Student: One glutamate on this target catches my eye, because all three CDR loops of the starting binder meet there. The target is protein pleiotropic regulatory locus 1 like, from Pentapetalae, and the sequence may be one domain of it. The binder is a nanobody.
Target sequence: MATLTHHKKSVRALAQHPSENCFASASADNIKKFNLPKGEFLHNMLSQQKTIINAMAVNEEGVMVTGGDNGSLWFWDWKSGHNFQQAQTIVQPGSLDSEAGIYAISYDVTGSRLITCEADKTIKMWKEDEMATPETHPVHFKPPKDIRRF
Starting binder: QVQLQESGGGLVQPGGSLRLSCAASGDVFDILRSGWYRQAPGHQRELVAVKFGYGKEIYTESVKGRFTISRDNARKMVYLQMNSLKPEDTAVYYCNARILRLPSGRLYLGEYWGQGTQVTVSS
What does that glutamate do in the starting complex?

Tutor: Counting straight along each chain, it is the target's E61. The binder's R33 and R98 form salt bridges with it, while L32, F52 and Y54 rest against it. More acid lies close by on the target, at E60, D77 and E128, along with one lysine, K79. CDR3 also reaches a greasier patch around the target's F84 and V139. Keep in mind that the structures and the verdicts alike are computed, and no experiment backs them.

Student: The first candidate carries G53→R, in CDR2. Glycine has no side chain, and G53 makes no lasting contact with the target. My supervisor asked me to check this one: is it a better binder than the current lead, which is still the starting design?

Tutor: Yes, it is predicted to be the better binder, so it becomes the current lead. R53 forms a salt bridge with the target's D77, hydrogen-bonds to the backbone of E61 and lies against E61 and K79. A long, positive side chain probably suits this acidic stretch. The gain comes even though the binder's L100 loses its contact with F84.

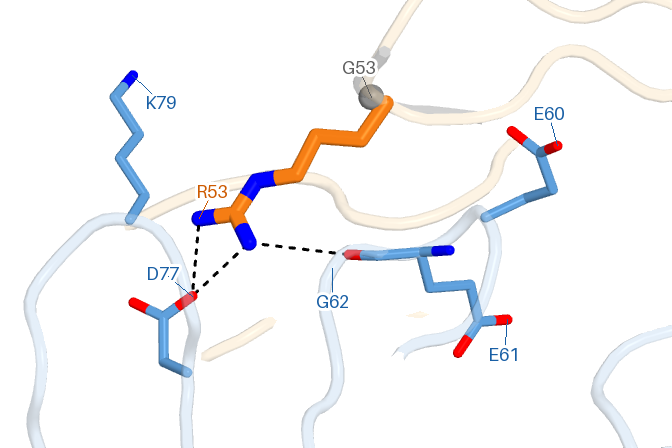
G53→R in close-up, with the old side chain in gray, the new one in orange and the target's E60, E61, G62, D77 and K79 in blue. Throughout, dashed lines are the polar contacts of just the one model drawn; only those that persist from model to model count as bonds in the text.

Student: Next is L32→F, in CDR1. L32 sits against the target's E61. Tighter or looser binding after this mutation?

Tutor: Looser, and by a wide margin in the predictions; the current lead stays. The model doesn't settle on a reliable placement for this candidate, so there are no new contacts to read. Phenylalanine is bulkier than leucine, and the extra size may not fit here, but that is only an inference.

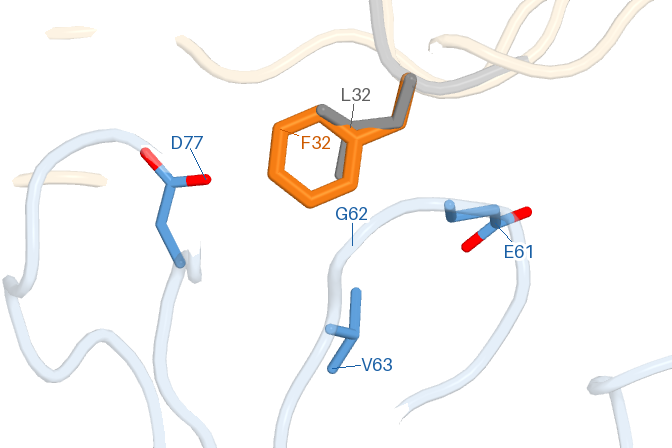
L32→F, with the variant laid onto the earlier design's pose, near the target's E61, G62, V63 and D77.

Student: Now Y108→I, in CDR3. In the current lead, Y108 has no stable contact with the target. Does the candidate gain or lose affinity?

Tutor: Neither; affinity is predicted to be conserved, and the current lead is kept. I108 does rest against the target's P138, a contact between two greasy residues, but it brings no visible benefit. Since the tyrosine was contributing little, swapping it probably costs little.

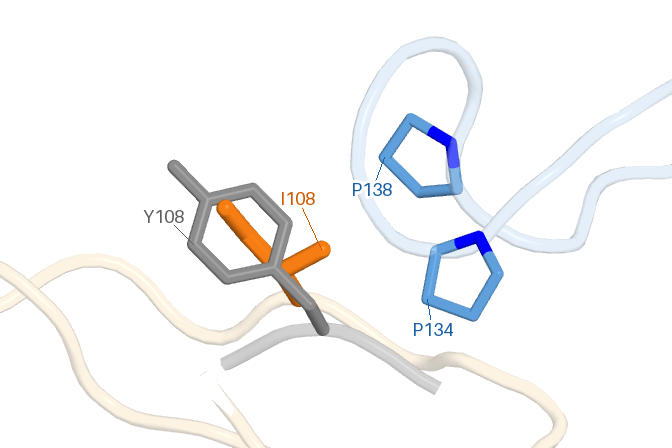
Y108→I beside the target's P134 and P138.

Student: The next mutation is L107→M, also in CDR3. L107 touches the target's H82. What does the change do to the interaction?

Tutor: It is predicted to tighten it, and this candidate becomes the current lead. M107 keeps H82 and adds the target's F84, while the binder's L102 now reaches H82 as well. Methionine's longer, flexible, hydrophobic side chain is a likely reason.

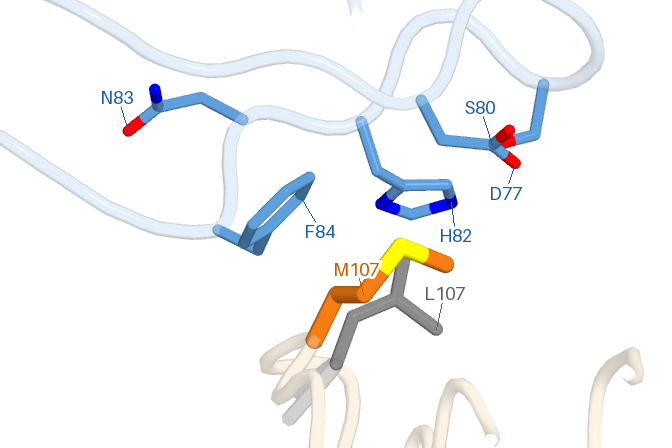
L107→M among the target's D77, S80, H82, N83 and F84.

Student: Here two mutations come together: R33→P/Y54→E. R33, in CDR1, holds the target's E61 through a salt bridge. Y54, in CDR2, lies across H17, S19, E20 and G62. What is your best estimate: does the pair strengthen, weaken or preserve binding?

Tutor: It weakens binding severely, by this estimate, and the current lead stands. Again the model finds no trustworthy placement, so no new contacts can be described. The pair removes a positive charge and adds a negative one next to an acidic surface, which plausibly hurts. How the blame divides between the two can't be told from this candidate.

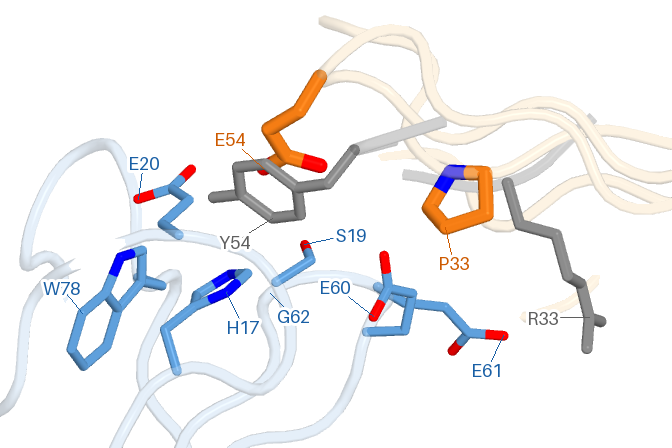
R33→P/Y54→E near the target's H17, S19, E20, E60, E61, G62 and W78.

Student: L100→F is a CDR3 mutation. L100 contacts the target's D77 and F84. Does the change leave the binder's affinity intact?

Tutor: Yes, affinity is predicted to stay intact, and the current lead doesn't change. F100 touches the same two residues, D77 and F84. One hydrophobic side chain replaces another, so it makes sense that this spot accepts either.

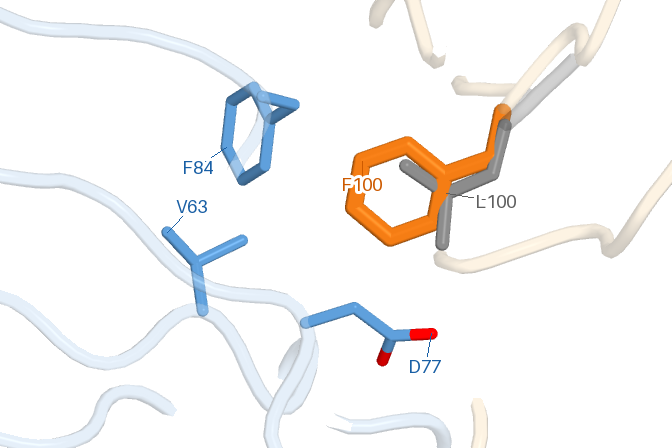
L100→F against the target's V63, D77 and F84.

Student: With R98→N we come to the CDR3 arginine. R98 forms salt bridges with the target's E61 and E128. My supervisor wants this one checked too: is it the better binder, or is the current lead?

Tutor: The candidate is predicted to be the poorer binder, so the current lead remains. N98 still touches E61 and hydrogen-bonds to it, but E128 is no longer engaged. Asparagine is polar yet uncharged, so both salt bridges are gone, and one hydrogen bond probably doesn't make up for them.

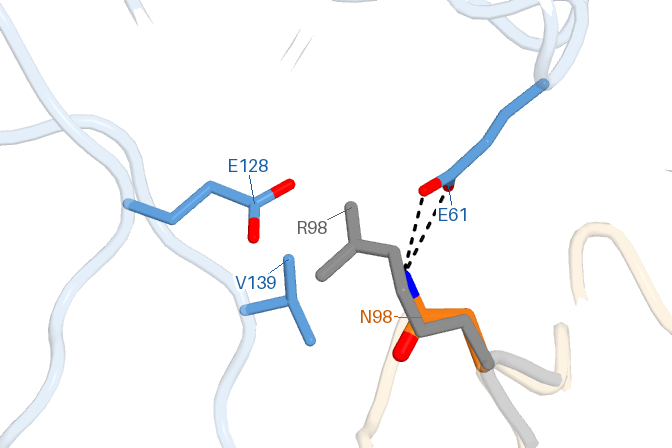
R98→N facing the target's E61, E128 and V139.

Student: L109→Q is further along CDR3. L109 nestles against the target's F84 and V139. Tighter or looser?

Tutor: Looser, according to the predictions, and the current lead is retained. Q109 keeps F84 but loses V139. The binder's M107 picks up a contact with D77, which evidently isn't enough. A polar side chain is likely a poor match for a greasy patch.

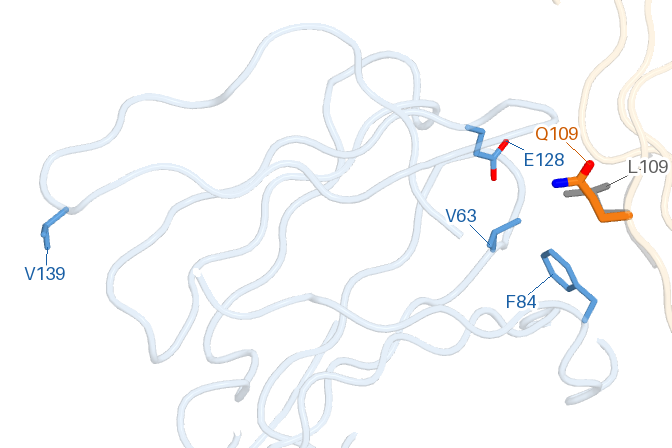
L109→Q with the target's V63, F84, E128 and V139.

Student: Back to position 98, this time R98→Y. The arginine's partners are still the target's E61 and E128. Does this candidate gain or lose affinity?

Tutor: It loses a great deal of affinity in the predictions, so the current lead holds. Y98 leaves both glutamates and turns up against V139. The binder's R33 now forms a salt bridge with E128, and M107 meets D77, but Y54 lets go of G62. An aromatic ring can't replace the lost positive charge, which is the likeliest reason.

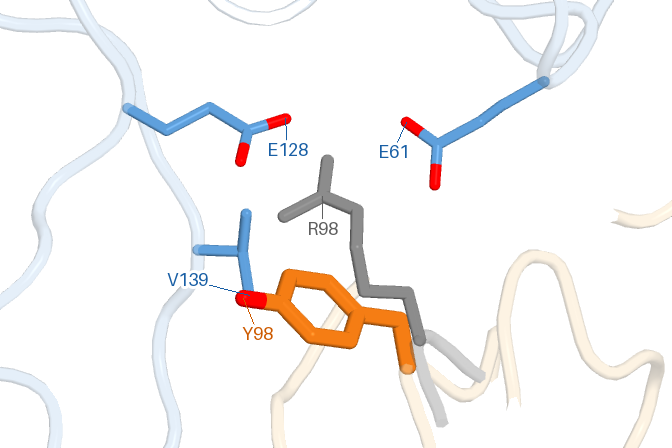
R98→Y with the target's E61, E128 and V139.

Student: Another pair: K56→G/M107→V. K56, in CDR2, lies along the target's E60, and M107, in CDR3, covers H82 and F84. What happens to the interaction?

Tutor: It is predicted to loosen drastically, and the current lead is untouched. G56 makes no lasting contact, while V107 still meets both H82 and F84. Elsewhere the binder gains contacts, including a backbone hydrogen bond from E111 to the target's H137, and loses L102's hold on H82 and Y54's on S19. Losing the lysine's charge beside E60 may matter, but the contacts don't fully explain so large a drop, and the two mutations can't be separated.

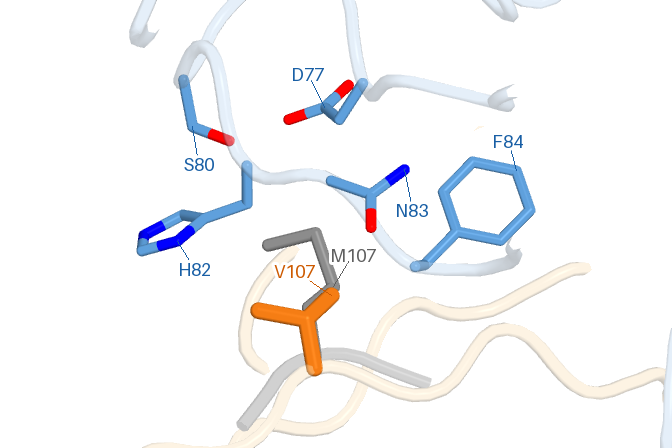
M107→V, from the K56→G/M107→V candidate, near the target's D77, S80, H82, N83 and F84.

Student: L32→K returns to CDR1, where L32 leans on the target's E61. A positive charge near all that acid sounds appealing. Does it strengthen, weaken or preserve binding?

Tutor: It weakens binding greatly, by this estimate, and the current lead stays in place. K32 does make a salt bridge with D77 and a hydrogen bond to the backbone of E61. However, the binder's R53 loses its own salt bridge with D77, and D30 loses the one with K79. The new charge seems to compete with partners already in place, though that may not account for the whole loss.

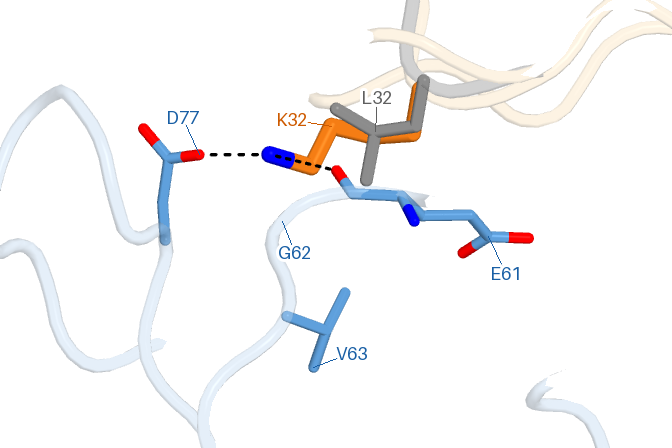
L32→K by the target's E61, G62, V63 and D77.

Student: R98→I puts a greasy side chain where R98 bridges the target's E61 and E128. Is the affinity left intact?

Tutor: No, affinity is predicted to drop sharply, and the current lead carries on. I98 keeps only a faint brush with E61. Isoleucine carries no charge to answer the two glutamates, which fits what the other replacements at this position suggest.

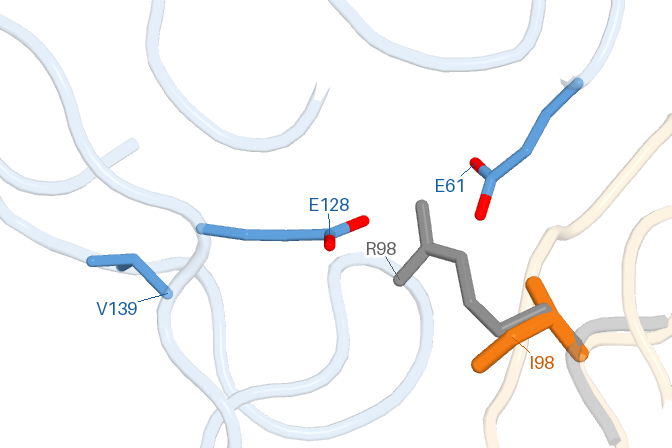
R98→I opposite the target's E61, E128 and V139.

Student: Next comes Y54→W/L100→F. Y54 covers the target's H17, S19, E20 and G62, and L100 touches D77 and F84. Is this a better binder than the current lead?

Tutor: Yes, it is predicted to be the better binder, and it takes over as the current lead. W54 keeps H17, S19 and G62, gives up E20, and gains W78 and K79. F100 touches what L100 did. Since L100→F made no difference by itself, the larger aromatic surface of W54 is the likelier source of the gain, but Y54→W hasn't been tried alone.

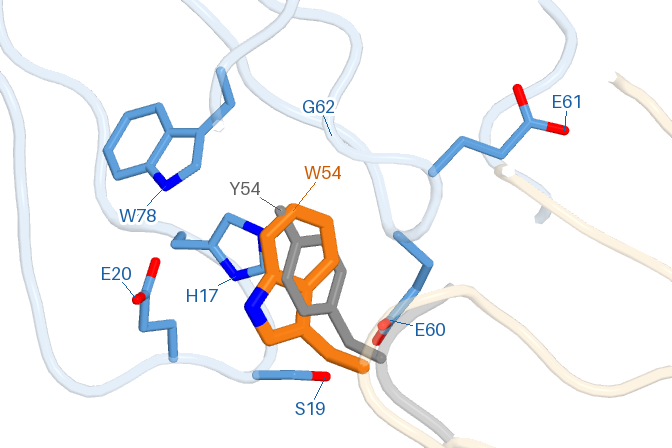
Y54→W, from the Y54→W/L100→F candidate, among the target's H17, S19, E20, E60, E61, G62 and W78.

Student: And R98→Y/Y108→D? R98 has its salt bridges with the target's E61 and E128, while Y108 has no stable contact. Tighter or looser?

Tutor: Much looser in the predictions, so the current lead survives. The whole binder settles differently on the target. Y98 sits against V139, and D108 only grazes F84. R33 no longer rests against E61, and R53 loses its hydrogen bond to that residue's backbone. Losing the charge at 98 is again a likely cause, as R98→Y did badly alone; what Y108→D adds is unclear.

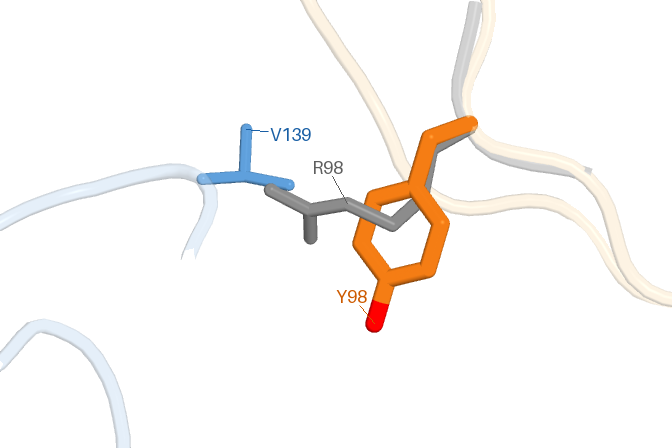
R98→Y, from the R98→Y/Y108→D candidate, with the old binder laid onto the new pose near the target's V139.

Student: Then K56→N/L109→V. K56 forms a salt bridge with the target's E60. L109 touches F84 and V139, and its backbone hydrogen-bonds to the backbone of V139. Does the candidate gain or lose affinity?

Tutor: It loses affinity, the predictions say, and the current lead is kept. N56 still touches E60 but without a salt bridge, and V109 keeps F84 while losing both links to V139. Less charge at one site and a smaller side chain at the other could each contribute; the pair doesn't show which matters more.

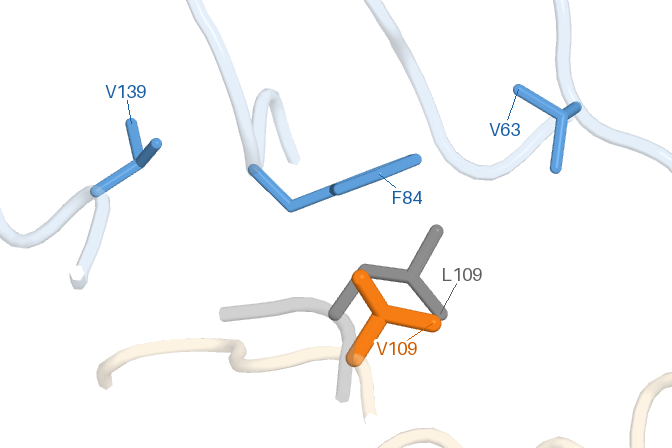
L109→V, from the K56→N/L109→V candidate, by the target's V63, F84 and V139.

Student: So which design comes out best overall?

Tutor: The one with G53→R, L107→M, Y54→W and L100→F, predicted to be far better than the starting design.
Best design: QVQLQESGGGLVQPGGSLRLSCAASGDVFDILRSGWYRQAPGHQRELVAVKFRWGKEIYTESVKGRFTISRDNARKMVYLQMNSLKPEDTAVYYCNARIFRLPSGRMYLGEYWGQGTQVTVSS

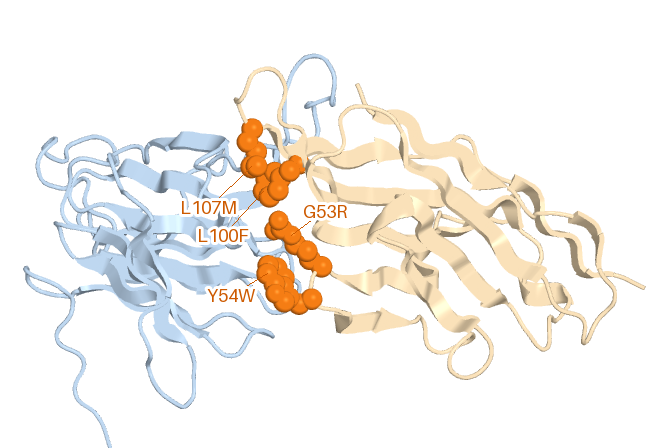
The whole final complex, with the target in pale blue, the binder in pale orange and the side chains that differ from the start as orange spheres.

Student: What does this target want from a binder, then?

Tutor: Above all, the predictions favor positive charge aimed at its acids. Arginine at 98 is the clearest case: asparagine, tyrosine and isoleucine all do worse there, so avoid neutral side chains. Arginine at 53 helps by reaching D77 and E61. Keeping R33 and K56 looks sensible, though both were changed only in pairs. Charge isn't welcome everywhere, however: at 32 leucine is favored, and both lysine and phenylalanine cost a lot.

The other need is hydrophobic surface. Position 54 seems to want a broad aromatic, with tryptophan favored, though it arrived alongside L100→F. Position 100 takes leucine or phenylalanine. At 107, methionine is favored over leucine; valine appeared only in a losing pair. At 109, keep leucine to cover F84 and V139: glutamine is worse, and valine looks doubtful, though it was tested only with K56→N. Position 108 matters less, accepting tyrosine or isoleucine, while aspartate there remains unresolved.